# Reading a Nanobody Interface, Change by Change

The target is a putative phage metallopeptidase domain-containing protein from Archaea, and the binder is a nanobody of 122 residues. The structures are computed models, and every stated effect on binding comes from a calculated interface score, not from an experiment.

Target sequence: MPIKYEGAEDIMARLVDIATAINMVHVRFSGVYAFRSRGSGSRGTIARCHALSKIWQKALGIKAVYIIEVISERFDRMSREEQDKVLIHELMHIPKSFGGGFIHHNLVNERNVNKLYTLYKQNQKMKSI

Starting nanobody sequence: QVQLVESGGGVVQAGGSLRLSCAASGSVSDIELMAWYRQAPGNVRRLVAAITSGRDYTNYEDSVRGRFTISRDNAENTVSLQMNSLKPEDTAIYYCNVLDRGNTGGKSTNSWGQGTQVTVSS

Structure prediction before any mutation:
Amino acid sequence: MPIKYEGAEDIMARLVDIATAINMVHVRFSGVYAFRSRGSGSRGTIARCHALSKIWQKALGIKAVYIIEVISERFDRMSREEQDKVLIHELMHIPKSFGGGFIHHNLVNERNVNKLYTLYKQNQKMKSI
Amino acid sequence: QVQLVESGGGVVQAGGSLRLSCAASGSVSDIELMAWYRQAPGNVRRLVAAITSGRDYTNYEDSVRGRFTISRDNAENTVSLQMNSLKPEDTAIYYCNVLDRGNTGGKSTNSWGQGTQVTVSS
């Protein structure tokens, strides 16, 4: 059965909120897309960060883009806190160059995700000095 | 239900200015984010600018940085977008977006306005 994809404007808004609140200034949202998928055969994957490789960028004459995909069957059943951590994890894969590469798993780990989640919650509640 | 009322759109010559405004009403409890998106014909809605509730962190699309300013009035639950040095490529339907955390357990609502047309003539 083929995977079905649909645009996820609600996920996009959450990505924008998180990235803005934790000051991920390198994430340019003109180059980020959010999707939900259904029918994935993957057993454990909750979300994916896709990057447009350099050869595709050159062939199409466009800049790098990233797609944050959430796998609806798994993601939609999670608590809001766990969903936020998943989205933070996917955002952490986007390198500061925003050039179509990925930050590797050894730098994107649960401890670092939890640190950013704590910052996200703190910055939502803090007022400007 | 959160209701969003947008105003301030219209027709303007290139180089001109417009100020969009959006007021949130209804069952608003704890706003996380207020934002403006725009949609040109044949395209999906794309972020223009966003502002958070806690600290005044902002996010701008690169093509509008330095020309557009997002601001909010927490007392009125209002977000505004000051658009200066307008270009024909800014022509689009502009949508207000509010992400409200809700009052129980973090179940947020993602609300959109009906959109307001901005047309920039050369």

Residues are numbered sequentially along each chain, not by an antibody scheme.

In the starting model, the nanobody lies across a target helix running from Glu9 to Ala21. Its CDR1 residue Glu32 pairs with target Arg80 but sits near Asp17, a like charge. Leu33 (CDR1) and Leu99 (CDR3) rest against the helix, as does Asn110 (CDR3), at Asp10. In CDR2, Tyr57 and Asn59 meet Thr20, while Arg55 reaches Met126. Framework residues join in: Arg45 pairs with Glu9, Arg46 bonds to the backbone of the 28–33 stretch, and Asp62 pairs with Arg28.

This design is the first baseline. Each trial changes the current baseline, which is replaced only when a variant scores above it.

## Trial 1: R101Y

What happens when Arg101, in CDR3 of the nanobody, becomes tyrosine?

Prediction: the variant scores far below the baseline, which stays in place. Arg101 hydrogen-bonds to target Gln124 while sitting near Lys121, a like charge. With Tyr101, the model finds no reliable placement. Losing the charge near Lys121 might have been expected to help, so the contacts don't explain the size of the drop.

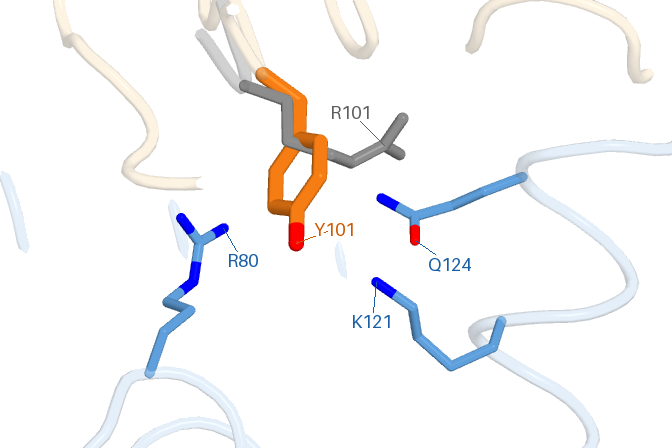
Close-up of R101Y laid onto the earlier design's pose, with the old side chain gray, the new one orange and target residues Arg80, Lys121 and Gln124 blue. The close-ups each come from a single predicted structure, whose polar contacts are dashed; the text goes by what most predictions agree on, which may be fewer bonds.

## Trial 2: N59H and L99D

Asn59 in CDR2 becomes histidine and Leu99 in CDR3 becomes aspartate. How does the pair fare?

Prediction: this is expected to be a much weaker binder, so the baseline remains the starting design. Asn59 had bonded to target Thr20, and Leu99 had rested on Arg14 and Asp17. Neither replacement is placed with confidence. Asp99 would bring a negative charge towards Asp17, a likely handicap, but the two changes cannot be separated.

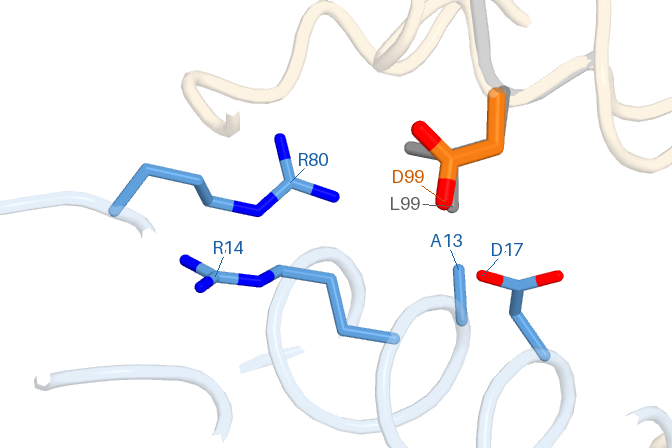
Close-up of L99D laid onto the earlier design's pose, with target residues Ala13, Arg14, Asp17 and Arg80.

## Trial 3: N110V

Asn110, late in CDR3, becomes valine. What does this do to the score?

Prediction: it scores far above the baseline, and N110V is carried forward. Val110 touches target Asp10, just as Asn110 did. Nearby, Leu99 gains contact with Ala13 and Trp112 gains a hydrogen bond to Glu9, while Arg45 loses its salt bridge with Glu9. A compact, branched side chain may simply suit this spot better than a polar amide.

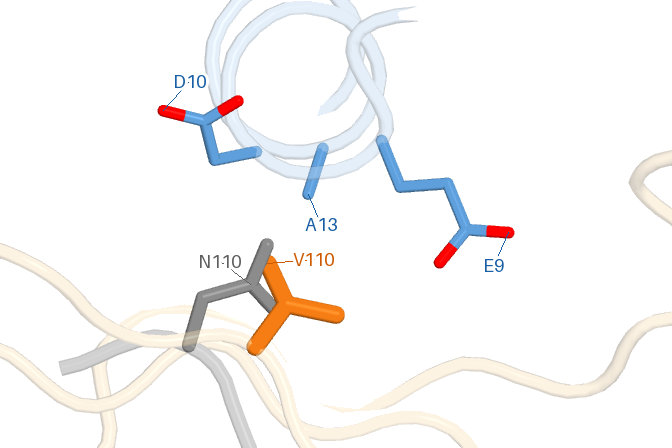
Close-up of N110V, with target residues Glu9, Asp10 and Ala13.

## Trial 4: L33K and N59F

Where does the score go if Leu33 in CDR1 becomes lysine and Asn59 in CDR2 becomes phenylalanine?

Prediction: far below the baseline, so neither change is kept. Leu33 had lain against target Val16 and Asp17, and Asn59 had bonded to Thr20; the model cannot place either new side chain reliably. Lysine could attract Asp17, but it is a poor match for nonpolar Val16, which may matter more. The pairing leaves the blame unassigned.

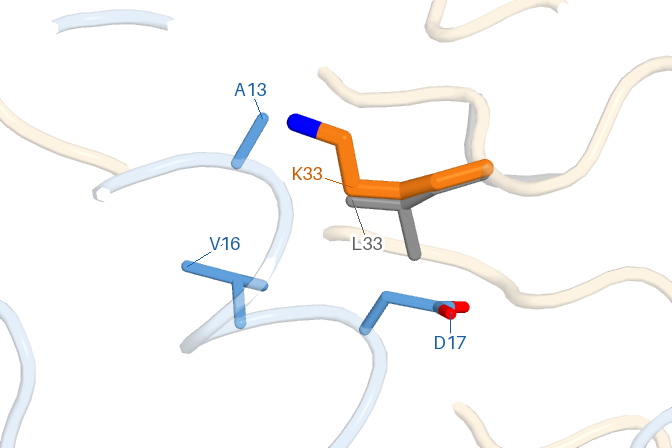
Close-up of L33K laid onto the earlier design's pose, with target residues Ala13, Val16 and Asp17.

## Trial 5: Y57P and L99A

Tyr57 in CDR2 becomes proline, and Leu99 in CDR3 becomes alanine. Is the result a stronger or weaker binder?

Prediction: a much weaker one, and the baseline holds. Pro57 keeps contact with target Thr20 but loses Ala21 and Asn123, including a hydrogen bond to Asn123. Ala99 hardly reaches Ala13, whereas Leu99 also covered Arg14 and Asp17. Both side chains shrink, so lost contact area is a plausible cause, though its source is shared.

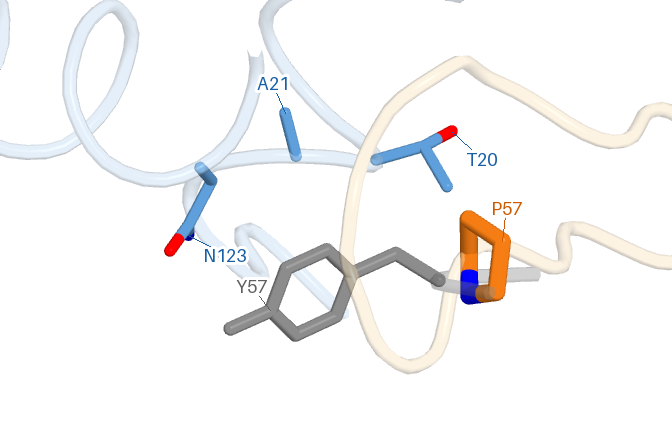
Close-up of Y57P, with target residues Thr20, Ala21 and Asn123.

## Trial 6: R101D

Arg101 in CDR3 now becomes aspartate, reversing its charge. What follows?

Prediction: the variant scores far below the baseline and is dropped. Arg101 sits against target Arg80, with Lys121 also near, so a negative charge looks attractive on paper. Yet the model settles on no dependable pose for Asp101. Simple charge matching fails to account for this result.

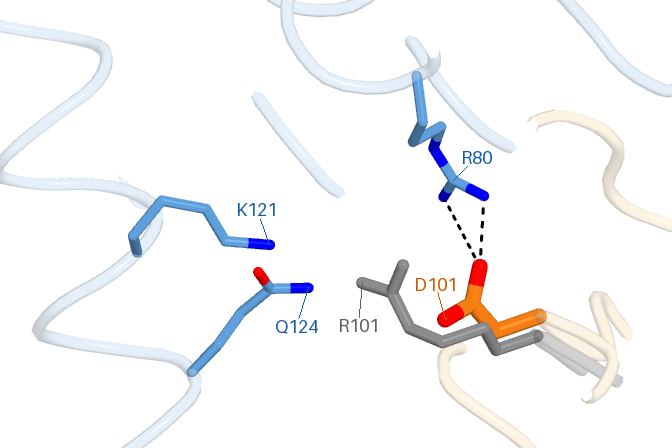
Close-up of R101D laid onto the earlier design's pose, with target residues Arg80, Lys121 and Gln124.

## Trial 7: S53T and G54A

Two neighbours in CDR2 each grow by one methyl group: Ser53 becomes threonine and Gly54 becomes alanine. What is the effect?

Prediction: the pair scores above the baseline and becomes the new one. Ser53's hydrogen bond to the backbone of target Gln124 disappears, and Thr53 makes no steady contact. Ala54, however, rests on Gln124, where Gly54 made only slight contact. Arg55 shifts from Met126 to Asn123 and the backbone of Gln122. Ala54's extra methyl may help fill the surface, but the two changes were not tested apart.

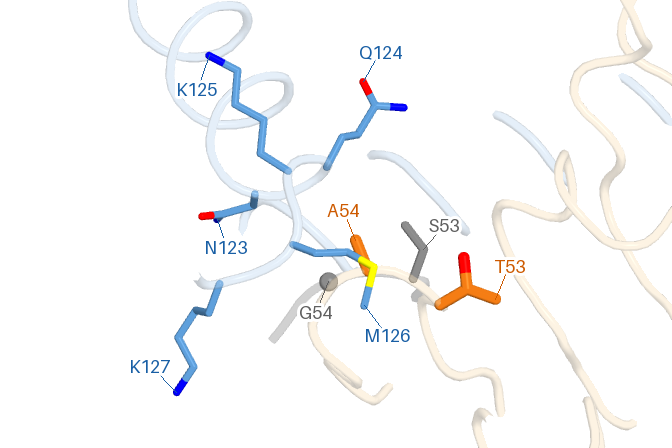
Close-up of S53T and G54A, with target residues Asn123, Gln124, Lys125, Met126 and Lys127.

## Trial 8: E32R and L99V

Glu32 in CDR1 becomes arginine, while Leu99 in CDR3 becomes valine. How does the combination compare?

Prediction: it is expected to be a stronger binder, and both changes are carried forward. Glu32 had paired with target Arg80 while facing Asp17. Arg32 instead pairs with Asp17 and Asp84 and bonds to Tyr120, at the cost of lying near Arg80 and Lys121. Val99 keeps Ala13 and Asp17 but gives up Arg14. Relief of the clash of charges at Asp17 is a reasonable explanation, not an isolated one.

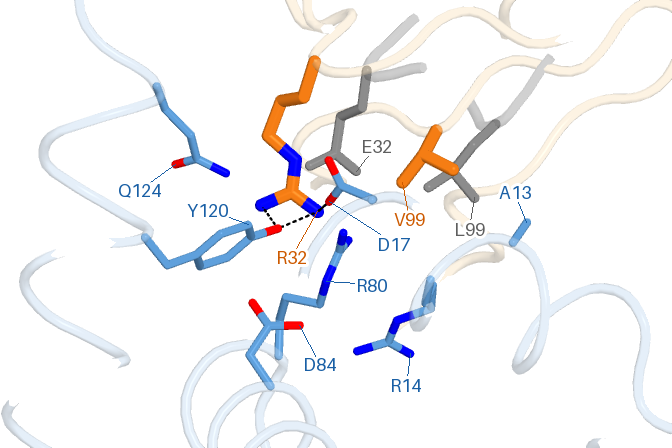
Close-up of E32R and L99V, with target residues Ala13, Arg14, Asp17, Arg80, Asp84, Tyr120 and Gln124.

## Trial 9: R32W and R101A

What if Arg32 in CDR1 becomes tryptophan and Arg101 in CDR3 becomes alanine?

Prediction: the score falls far below the baseline, which is unchanged. Trp32 lies on target Arg80 and Gln124 but has no charge to offer Asp17 or Asp84. Ala101 has no steady contact, and the whole pose shifts, costing Arg55 its bonds to the backbone of Gln122 and Lys125. The lost charge pairing probably contributes, alongside whatever R101A does.

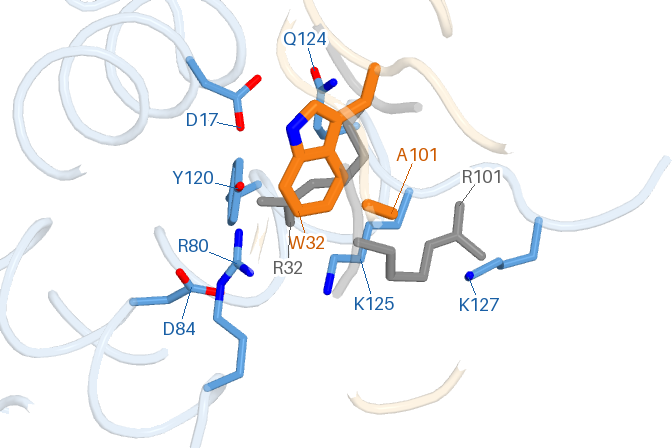
Close-up of R32W and R101A, with target residues Asp17, Arg80, Asp84, Tyr120, Gln124, Lys125 and Lys127.

## Trial 10: V110T

Val110 in CDR3 becomes threonine, similar in size but carrying a hydroxyl. Does the score move?

Prediction: hardly; it scores level with the baseline, and Val110 stays. Thr110 still touches target Asp10 but loses Ala13 and Arg14, and Arg32 loses its salt bridge with Asp84. The similar shape of the two side chains may explain the tie.

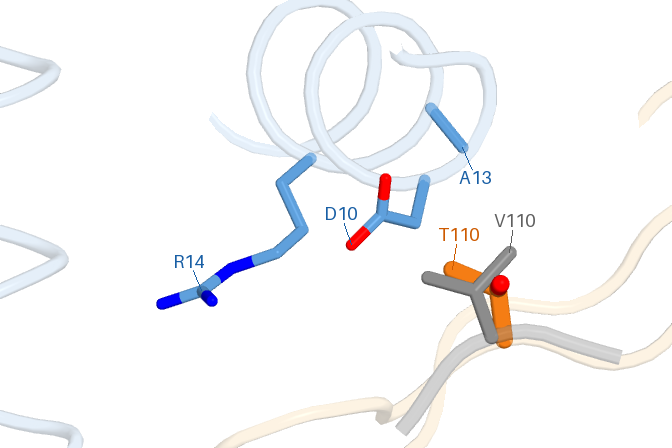
Close-up of V110T, with target residues Asp10, Ala13 and Arg14.

## Trial 11: R55P and Y57L

In CDR2, Arg55 becomes proline and Tyr57 becomes leucine. What is the net effect?

Prediction: about even with the baseline, so neither change is adopted. Pro55 keeps target Asn123 but loses Arg55's bonds to the backbone of Gln122 and Lys125, along with its closeness to like-charged Lys127. Leu57 rests on Thr20 and Ala21. Removing a like charge near Lys127 may offset the lost bonds.

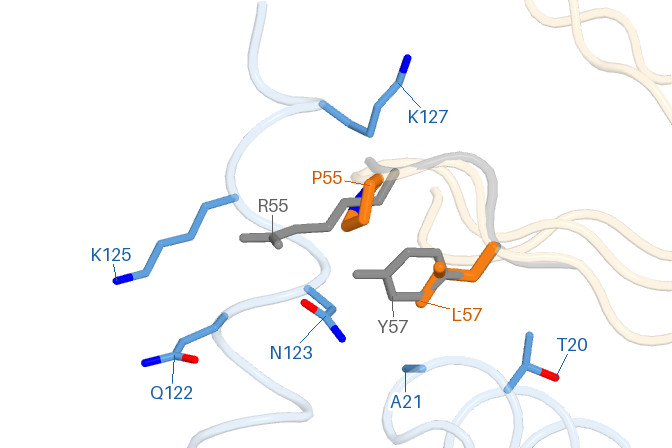
Close-up of R55P and Y57L, with target residues Thr20, Ala21, Gln122, Asn123, Lys125 and Lys127.

## Trial 12: R55V and V99L

Arg55 in CDR2 becomes valine, and Val99 in CDR3 returns to leucine. Which way does the score go?

Prediction: far down, leaving the baseline as it was. Val55 touches target Met126 but cannot replace Arg55's hydrogen bonds. Leu99 actually regains Arg14 while keeping Ala13 and Asp17. Since losing the same bonds cost little with R55P, the contacts give no clear reason for this drop.

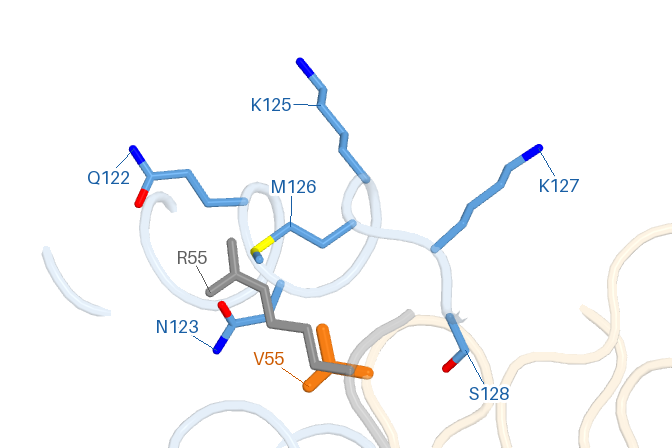
Close-up of R55V, with target residues Gln122, Asn123, Lys125, Met126, Lys127 and Ser128.

## Trial 13: Y57S and G102S

Tyr57 in CDR2 and Gly102 in CDR3 both become serine. How much does this matter?

Prediction: little, as the variant scores about the same as the baseline and is not kept. Ser57 scarcely meets target Thr20, whereas Tyr57 rested on Ala21 and Asn123. Ser102, like Gly102, only grazes Arg80. Tyr57's contacts may therefore be worth less than its size suggests.

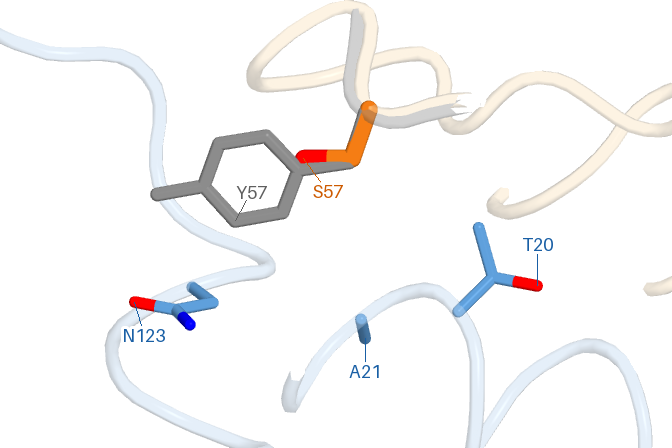
Close-up of Y57S, with target residues Thr20, Ala21 and Asn123.

## Trial 14: N97Y

Asn97, at the start of CDR3, becomes tyrosine. What does the larger ring do?

Prediction: it is expected to make a much weaker binder, and the baseline stands. Tyr97 gains contact with target Ala13, which Asn97 only grazed. Meanwhile, Arg45 loses its salt bridge with Glu9 and Arg32 loses the one with Asp84. The bulky ring may disturb its surroundings more than its new contact repays.

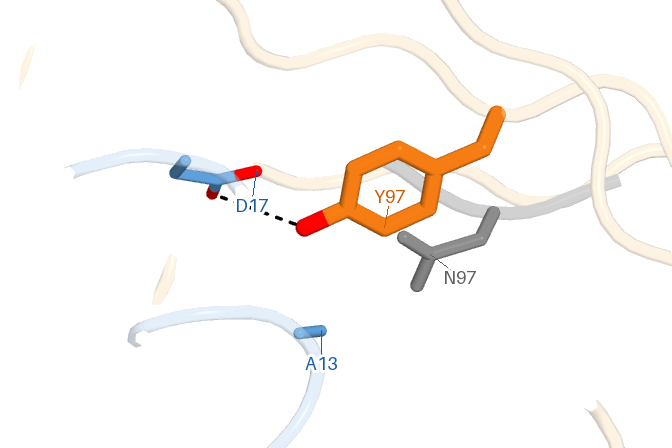
Close-up of N97Y, with target residues Ala13 and Asp17.

## Trial 15: V99L and D100R

Two CDR3 neighbours change: Val99 becomes leucine and Asp100 becomes arginine. What is the verdict?

Prediction: the pair scores about level with the baseline and is not carried forward. Leu99 adds target Arg14 to its contacts. Arg100 has no steady contact, so the hydrogen bond from Asp100's backbone to Arg80 is gone, as are Arg32's salt bridges with Asp17 and Asp84. Leucine's larger nonpolar surface may compensate in part.

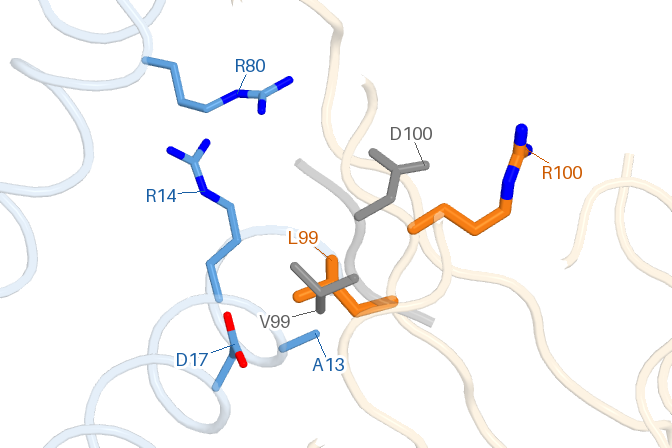
Close-up of V99L and D100R, with target residues Ala13, Arg14, Asp17 and Arg80.

## Trial 16: A50G and N59S

Ala50 and Asn59, both in CDR2, become glycine and serine. Do these smaller residues serve as well?

Prediction: no, the variant scores far below the baseline. Gly50 loses Ala50's slight contact with target Val16 and Thr20. Ser59 still touches Thr20 but no longer hydrogen-bonds to it. Arg55 also loses its bonds to the backbone of Gln122 and Lys125. Serine's shorter reach may be part of the cause, though A50G is mixed in.

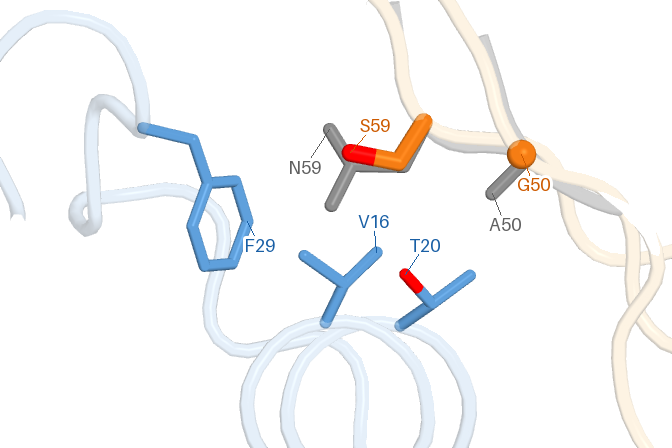
Close-up of A50G and N59S, with target residues Val16, Thr20 and Phe29.

## The final design

The best design is the baseline set in trial 8. It carries E32R, S53T, G54A, L99V and N110V, and scores far above the starting nanobody.

Final nanobody sequence: QVQLVESGGGVVQAGGSLRLSCAASGSVSDIRLMAWYRQAPGNVRRLVAAITTARDYTNYEDSVRGRFTISRDNAENTVSLQMNSLKPEDTAIYYCNVVDRGNTGGKSTVSWGQGTQVTVSS

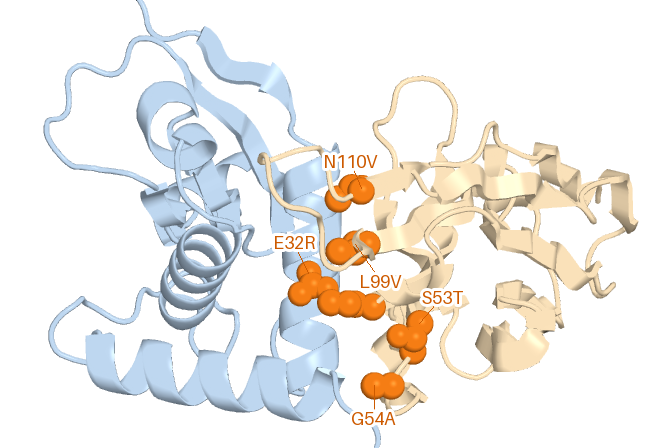
The whole final complex, with the target pale blue, the binder pale orange and the side chains that differ from the start shown as orange spheres.

## What this target wants from a binder

The predictions favor a compact, branched side chain at binder position 110, beside target Asp10: valine scores far above asparagine, and threonine matches valine. At position 99, against Ala13 and Asp17, they favor a medium-sized nonpolar residue. Valine and leucine both appear in good designs, while aspartate and alanine appear only in poor ones, always with a second change.

Arginine at position 32 suits the acidic pair Asp17 and Asp84, though some variants lose those salt bridges without losing score. Arginine at 101 is best left alone: tyrosine and aspartate each fail there, for reasons the contacts leave open. Asparagine at 59, bonded to Thr20, and leucine at 33, on Val16, also look worth keeping, but their replacements were tested only in pairs. Alanine at 54 is a promising small contact for Gln124, with the same caution.

Position 57 tolerates leucine or serine in the pairs tried, and position 55 gives mixed signals. Above all, the predictions advise against a bulky ring at 97, and against judging a change by its own new contacts alone.